# Side-chain swaps in a minibinder against a cystatin domain-containing protein

The target is a cystatin domain-containing protein from Hymenolepididae.

Target sequence: MMPMCGGLTSPSRPTDDDLRILMPVVEKYLEEQCGQKPSSIKIVEVSRQIVAGVNYFAKVEHGGNVWHIRVHEQLPCYGGLVSVHSHKVAQPGDALDYF

Starting binder sequence: GELPEYEEVARMSREEILRLMREVVEEYGPEYAAAYFWRILRQMPLEMLRELRREFEEVYRREERSPFREFYEMMEAVFEAAIRAARERERAAQ

Structure prediction before any mutation:
């Protein structure tokens, strides 16, 4: 049985557009989860899935850690909210996947 | 089978973009199309957005049935948001 097939893109380096959407919410989320501002943040890769908006699956390096973070962006007609759905702790070589 | 990215769409004529809109709506539905074009349009220059919106309105404003009625309604919000973003970018560049 196929998982939810939404045309998940192959992982790629983030575009400037990706960074504009993702960096603010990723930065805030990491501070909340870790209890302090990250010493460094780098969004290394992004996969996207169009749903009733856009799901982003981002590989994020921060302070020597690698997390995969899932972010949802609403269409403008639904308010345009961008929020973190969830994350998982990963290893540097782990591929981005749907989660 | 993959949809073009912003750089390719930005080189299309307005007629080609409108044709692509119809194709994406027919193939993937109005919500998918609106999300796809949201990512594209928010990267466009203000003048291009205004011209594309004008032609979009001529084609779609009288649509009364699914799936193009829903597409039109969603795209109105997309154009408004994209134009706002373009205005902010041009202001910041001064």
């Amino acid at each position: 049985m196929m998982p939810m097939c939404g045309g998940l893109t192959s992982p790629s380096r983030p575009t400037d557009d990706d960074l504009r959407i993702l960096m603010p919410v990723v930065e805030k989320y990491l501070e909340e989860q870790c209890g302090q501002k990250p010493s460094s943040i780098k969004i290394v890769e992004v996969s996207r899935q169009i749903v009733a908006g856009v799901n982003y699956f981002a590989k994020v390096e921060h302070g020597g850690n690698v997390w995969h973070i899932r972010v949802h962006e609403q269409l403008p007609c639904y308010g345009g909210l961008v929020s973190v759905h969830s994350h998982k702790v990963a290893q540097p070589g782990d591929a981005l996947d749907y989660f | 089978g993959e949809l073009p990215e912003y750089e390719e769409v930005a080189r299309m004529s307005r007629e080609e973009i409108l044709r692509l809109m119809r194709e994406v709506v027919e193939e993937y539905g109005p919500e998918y199309a609106a999300a796809y074009f949201w990512r594209i349009l928010r990267q466009m220059p203000l003048e291009m957005l205004r011209e594309l919106r004008r032609e979009f309105e001529e084609v779609y404003r009288r649509e009364e049935r699914s799936p193009f009625r829903e597409f039109y309604e969603m795209m109105e919000a997309v154009f408004e948001a994209a134009i706002r973003a373009a205005r902010e970018r041009e202001r910041a560049a001064q």

All structures and outcomes here are computed predictions, and none has been tested by experiment.

1. The first trial combines E31Y, R39E and A81W. In the starting binder, Glu31 hydrogen-bonds to target Tyr78, and Ala81 rests against target Pro76. Binder Arg39 forms a salt bridge with target Asp18 and lies against the target's Val54 and like-charged Arg48. The triple swap greatly reduces predicted affinity. The variant cannot be placed reliably on the target, so its contacts are unknown and no single swap can be blamed.

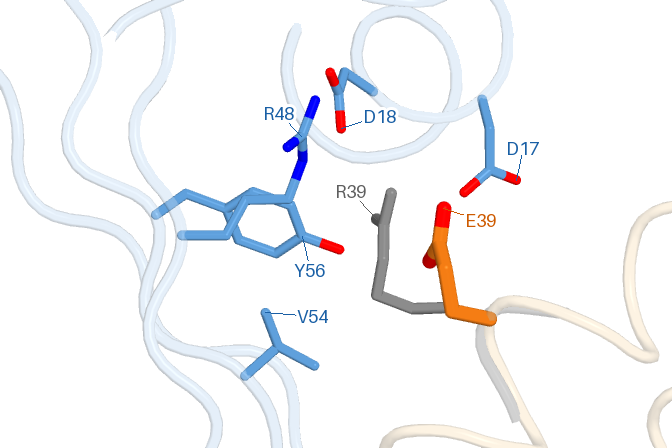
R39E, laid onto the earlier pose, with the old side chain gray, the new one orange and target residues including Asp18, Arg48 and Val54 blue. Dashes in these pictures mark polar contacts in a single prediction; the description keeps to bonds found in a majority of the models.

2. A35V enlarges a residue touching target Gly53 and Leu75, while R39Y replaces the arginine beside target Asp18, Arg48 and Val54. Against the starting design, the pair likely loses heavily on binding. No dependable binding geometry emerges. Alanine lets a helix approach a glycine closely, and a branched valine may not fit there.

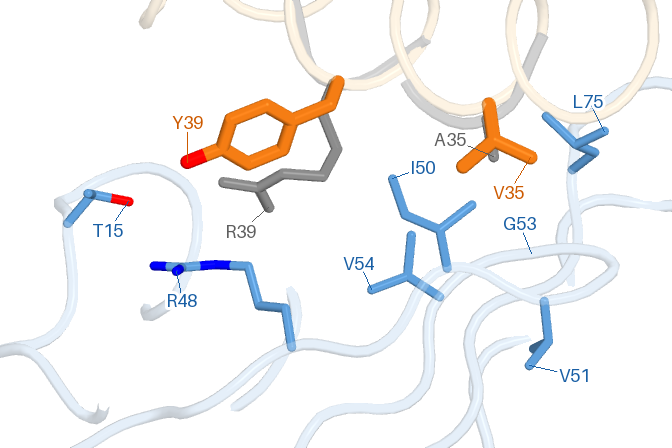
R39Y and A35V near target Arg48, Gly53, Val54 and Leu75.

3. The binder is altered by A34G and A77L. Its Ala34 touches target Leu75, and its Ala77 meets target Pro76 and Cys77. Its predicted grip is loosened, and the new contacts are uncertain. Glycine may destabilize the helix, or leucine may crowd a close contact.

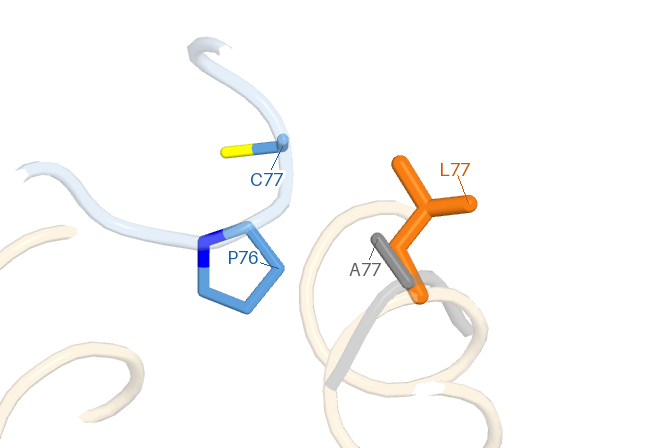
A77L beside target Pro76 and Cys77.

4. E31H, Y32F and R42Y come together. Binder Glu31 bonds to target Tyr78, and binder Tyr32 leans on target Ile50. Binder Arg42, though near target Arg20, forms salt bridges with the target's Asp17 and Glu73, hydrogen-bonds to its Tyr56 and touches its Ile21. With these swaps, predicted association deteriorates sharply, leaving no trustworthy placement. Loss of the arginine is a plausible cause, since tyrosine cannot supply its charge.

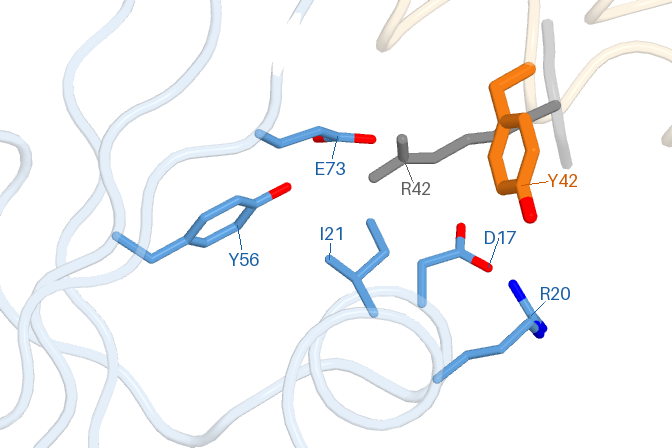
R42Y among target Asp17, Arg20, Ile21, Tyr56 and Glu73.

5. R42K changes the arginine between target Asp17 and Glu73, and V78K changes a valine touching target Pro76. The double swap greatly reduces predicted affinity, and the bound arrangement is unresolved. Lysine keeps the charge at 42 but lacks arginine's broad hydrogen-bonding group. At 78 it brings charge to a nonpolar contact, so either swap could be costly.

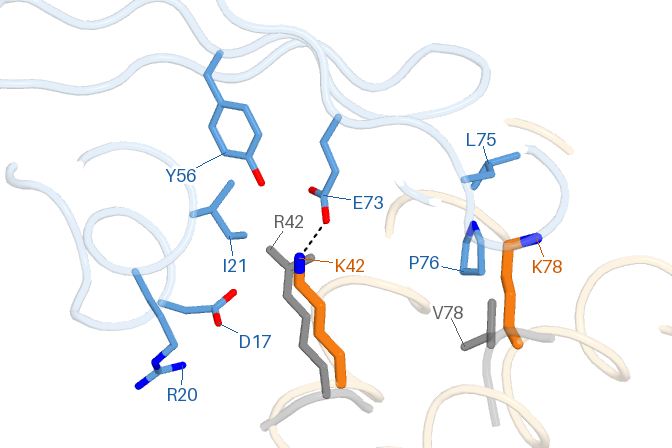
R42K and V78K with target Asp17, Tyr56, Glu73 and Pro76.

6. A35V, at the contact with target Gly53 and Leu75, is paired with Q43Y, whose glutamine touches target Asp17. Against the starting design, this variant likely loses by a wide margin. Its contacts cannot be assigned. Both trials containing Val35 fare badly, which suggests limited room, although neither isolates the swap.

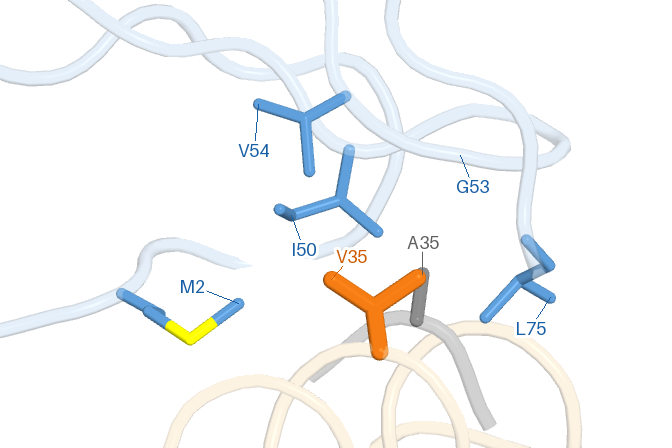
A35V near target Ile50, Gly53, Val54 and Leu75.

7. The binder is altered by E31G, A77L and A81T. The glutamate bonds to target Tyr78, and both alanines lie against target Pro76. The predicted grip is much loosened, with no credible docking arrangement. Larger side chains may hold the helix away from the proline, but glycine at 31 also gives up a hydrogen bond and favors helices less.

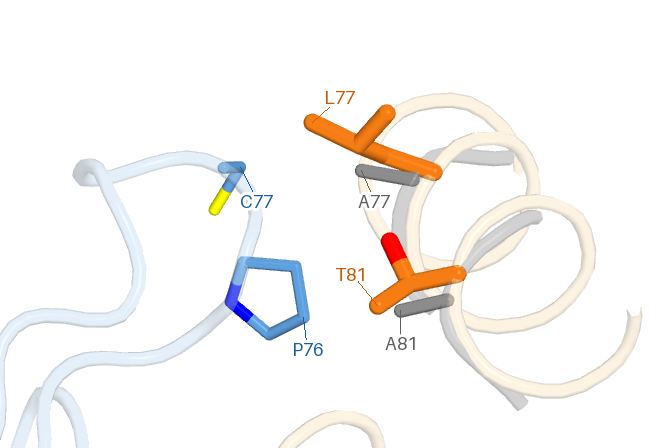
A77L and A81T beside target Pro76 and Cys77.

8. The next swaps are L3M, R39V and M74L. Binder Leu3 has no steady partner, Arg39 meets target Asp18, Arg48 and Val54, and binder Met74 touches target Cys77. With these swaps, predicted association improves, and all three are carried forward in the best design so far. Val39 touches target Val54, Leu74 keeps the cysteine contact, and Met3 remains free. Elsewhere, binder Glu2 gains hydrogen bonds to target Ser10, and binder Glu31 reaches target Ala52. Removing a positive charge beside target Arg48 may outweigh the lost salt bridge.

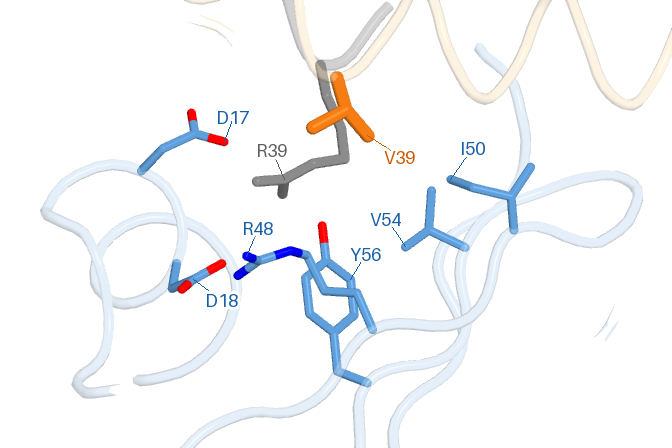
R39V near target Asp18, Arg48 and Val54.

9. M3L and A10R change residues with no lasting target contact, while L74H changes the leucine against target Cys77. The combination greatly reduces predicted affinity. His74 still touches the cysteine and the other two remain unengaged, but binder Glu2 loses its bonds to target Ser10. Polar histidine may suit the cysteine less well than leucine or methionine does.

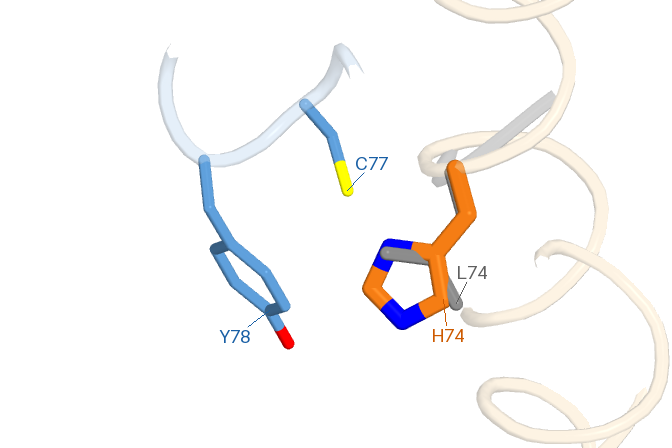
L74H beside target Cys77 and Tyr78.

10. E31F replaces the glutamate that meets target Ala52 and Tyr78. W38H replaces a tryptophan that hydrogen-bonds to target Glu73 and covers target Pro76. Against the best design so far, the pair likely loses badly on binding. His38 retains both kinds of contact, whereas Phe31 touches the tyrosine without a hydrogen bond, and binder Ala34 leaves target Leu75. The missing bond or the smaller ring at 38 may contribute.

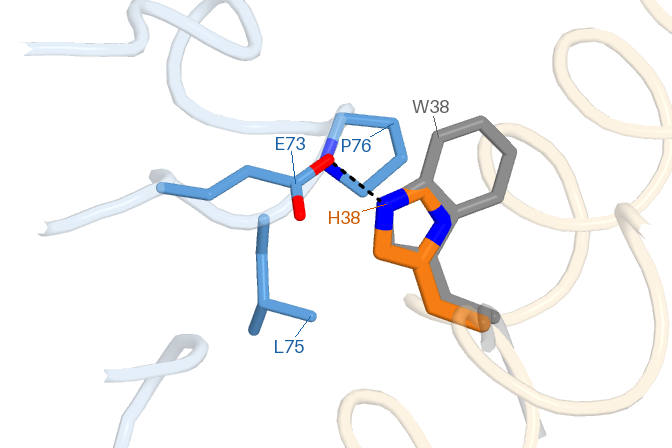
W38H with target Glu73, Leu75 and Pro76.

11. The binder is altered by E2F and V39R. Its Glu2 touches target Thr9 and bonds to target Ser10, and its Val39 touches target Val54. Its modelled grip is loosened. Phe2 finds no stable partner, and binder Glu31 leaves target Ala52. Arg39 returns beside target Val54 and Arg48 without recovering its salt bridge, so charge repulsion is a reasonable explanation.

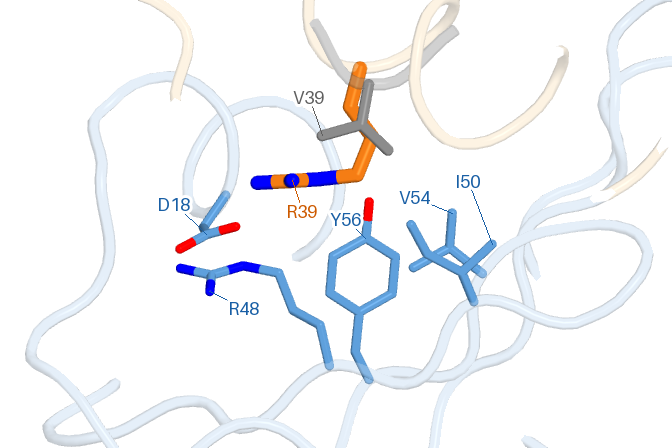
V39R near target Asp18, Arg48 and Val54.

12. This trial joins E5W, V39M and R42V. Binder Glu5 only grazes target Thr9 and Arg48, binder Val39 meets target Val54, and binder Arg42 links target Asp17, Tyr56 and Glu73. With these swaps, predicted association deteriorates severely, and the binder's position is uncertain. Valine can make none of the arginine's polar interactions, which may account for much of the loss.

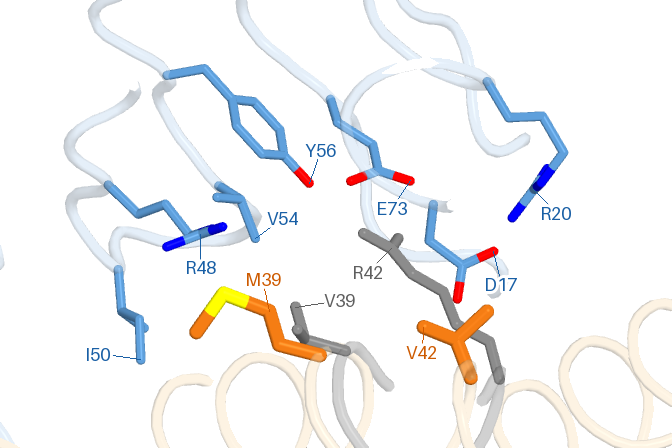
R42V and V39M among target Asp17, Val54, Tyr56 and Glu73.

13. E2K reverses the charge beside target Thr9 and Ser10, and A34S adds a hydroxyl to the alanine touching target Leu75. The double swap reduces predicted affinity. Lys2 holds no steady contact, and Ser34 only brushes the leucine. Either change could matter, and serine is generally a poorer partner than alanine for a nonpolar surface.

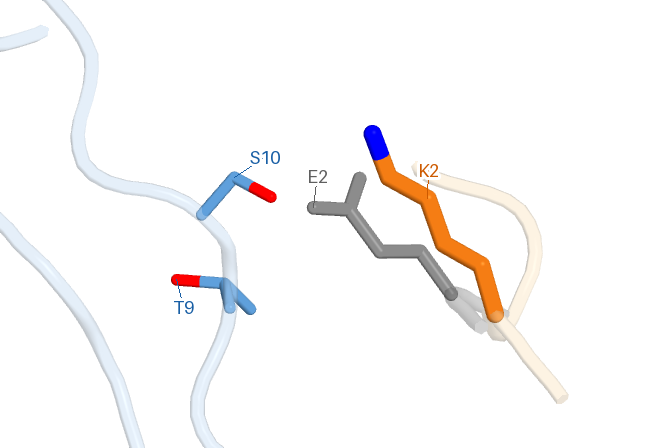
E2K with target Thr9 and Ser10.

14. E2M replaces the glutamate bonded to target Ser10, and Y32V replaces a tyrosine now lying against target Cys5 and Ile50. Against the best design so far, the pair likely wins on binding, and both swaps are kept. Binder Met2 has no regular partner, but Val32 meets target Val51 and binder Met3 settles against target Ile50. The smaller side chain at 32 may permit better nonpolar packing. The bonds to the serine appear dispensable in this setting.

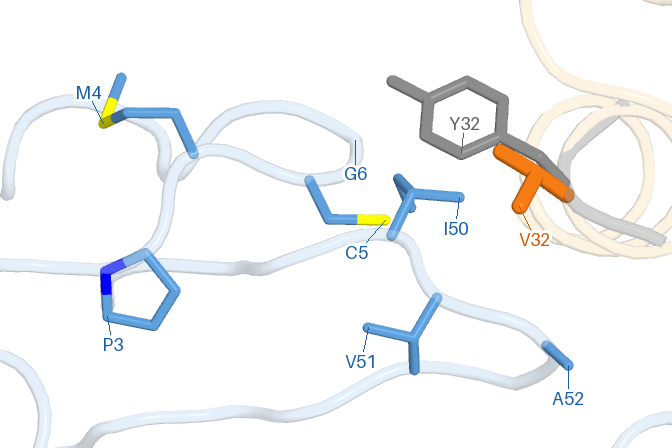
Y32V near target Cys5, Ile50 and Val51.

15. The binder is altered by E5D, E31V and W38R. Its Glu5 now forms a salt bridge with target Arg48, its Glu31 meets target Ala52 and Tyr78, and its Trp38 meets target Glu73 and Pro76. Its predicted grip is greatly loosened, and no reliable complex results. Aspartate may be too short for the bridge, valine cannot bond to the tyrosine, and arginine may cover the proline poorly.

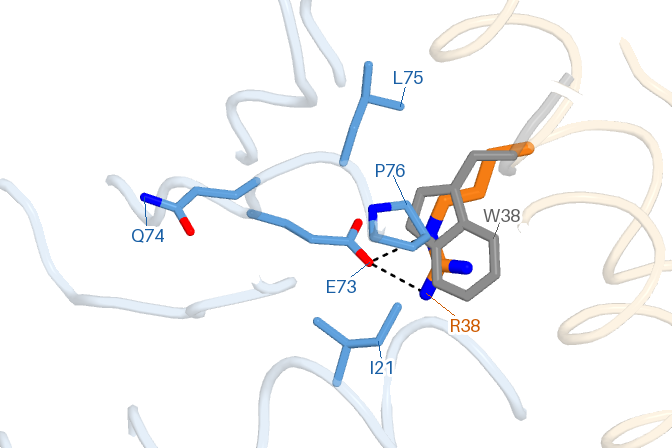
W38R near target Glu73, Leu75 and Pro76.

16. V32Y and L74M restore two starting residues, replacing a valine against target Val51 and a leucine against target Cys77. With these reversions, predicted association deteriorates. Tyr32 returns to target Ile50, and Met74 keeps the cysteine contact. Binder Met3 loses that isoleucine, and binder Glu5 loses its bridge to target Arg48. This supports the idea that a bulky ring at 32 competes with the binder's N-terminal loop, though the swap at 74 may contribute.

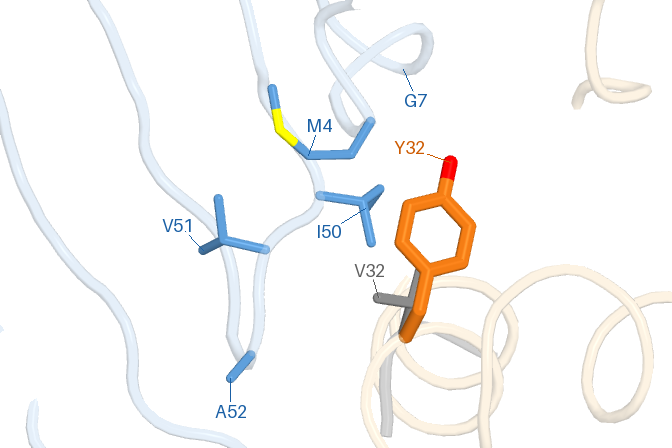
V32Y near target Ile50, Val51 and Ala52.

17. A35L enlarges the alanine against target Gly53 and Leu75, and R42A truncates the arginine linking target Asp17, Tyr56 and Glu73. The double swap greatly reduces predicted affinity. The new interface cannot be defined, but crowding at 35 and lost polar bonds at 42 would both agree with earlier trials.

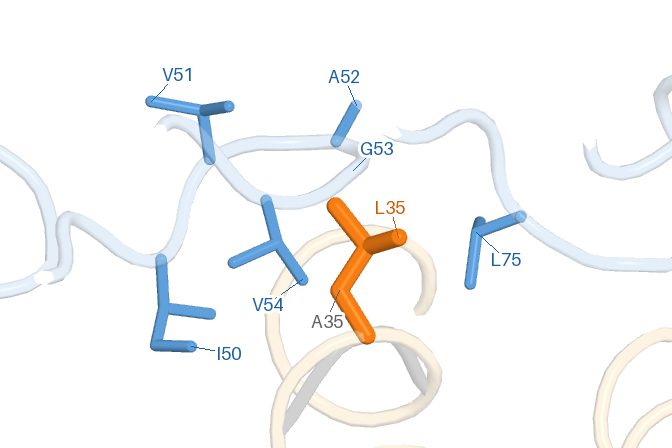
A35L, laid onto the earlier pose, near target Gly53, Val54 and Leu75.

18. M3L changes the methionine touching target Ile50, while P45S and E80A change residues without steady target contacts. Against the best design so far, the variant likely loses on binding. Ser45 and Ala80 stay unengaged. Binder Leu3 forms a backbone hydrogen bond with target Met2, and the binder's own Met2 meets target Met1, Met2 and Pro3. Meanwhile, binder Glu5 loses its bridge to target Arg48, and binder Arg42 leaves target Ile21. The loop may have traded useful contacts for poorer ones.

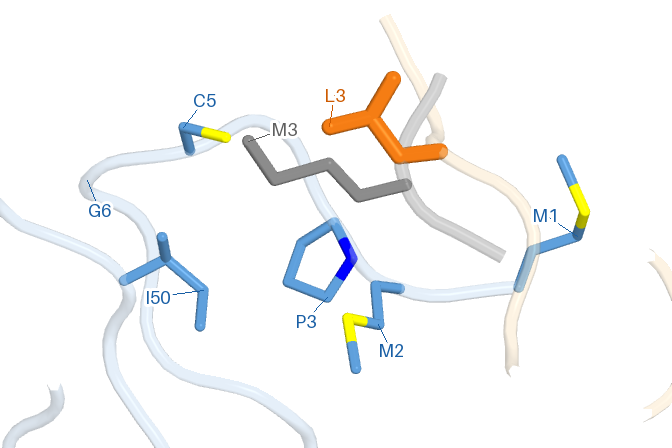
M3L with target Met1, Met2, Pro3 and Ile50.

19. The binder is altered by W38Y and P45S. Its Trp38 bonds to target Glu73 and covers target Pro76, while its Pro45 has no steady partner. Its predicted grip is tightened, and both swaps are kept. Tyr38 still covers the proline but lacks the hydrogen bond, Ser45 remains free, and binder Ala34 loses target Leu75. These contacts do not explain the gain.

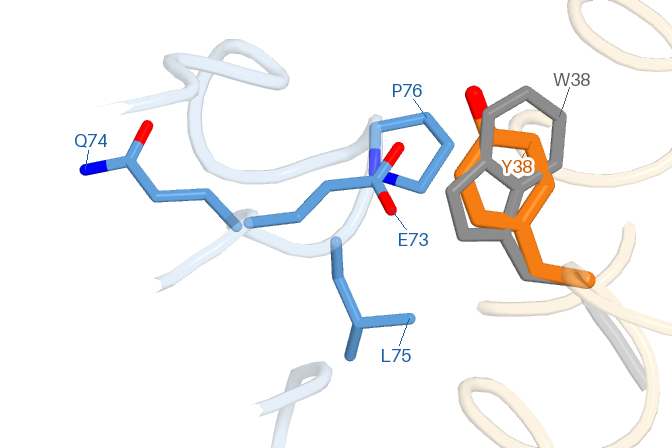
W38Y beside target Glu73, Leu75 and Pro76.

The best design overall comes from trial 19. It carries E2M, L3M, Y32V, W38Y, R39V, P45S and M74L, and is predicted to bind far better than the starting design.

Final binder sequence: GMMPEYEEVARMSREEILRLMREVVEEYGPEVAAAYFYVILRQMSLEMLRELRREFEEVYRREERSPFREFYELMEAVFEAAIRAARERERAAQ

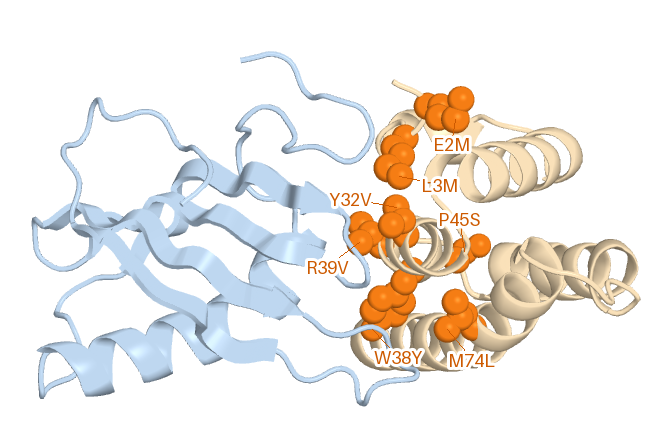
The whole final complex, with the target pale blue, the binder pale orange and side chains that differ from the start as orange spheres.

Because every trial changes several residues, the preferences of individual positions are inferences. The predictions favor a few polar anchors on the binder: arginine at 42 for target Asp17, Tyr56 and Glu73, glutamate at 31 for target Tyr78, and glutamate at 5 for target Arg48. Binder Gln43 adds a contact with target Asp17.

Around these anchors, the predictions favor close, mostly nonpolar packing. Binder Ala35 suits target Gly53 and Leu75, binder Val32 suits target Val51, and binder Leu74 suits target Cys77. Target Pro76 is enclosed by the binder's aromatic Tyr38 and compact Ala77, Val78 and Ala81. At binder position 39, valine fares best of the residues tried, although it has no steady contact in the final model.

The predictions disfavor replacing binder Arg42 or Glu31, enlarging the alanines at 35, 77 and 81, putting polar or charged side chains at 74 and 78, and restoring a positive charge at 39 beside target Arg48.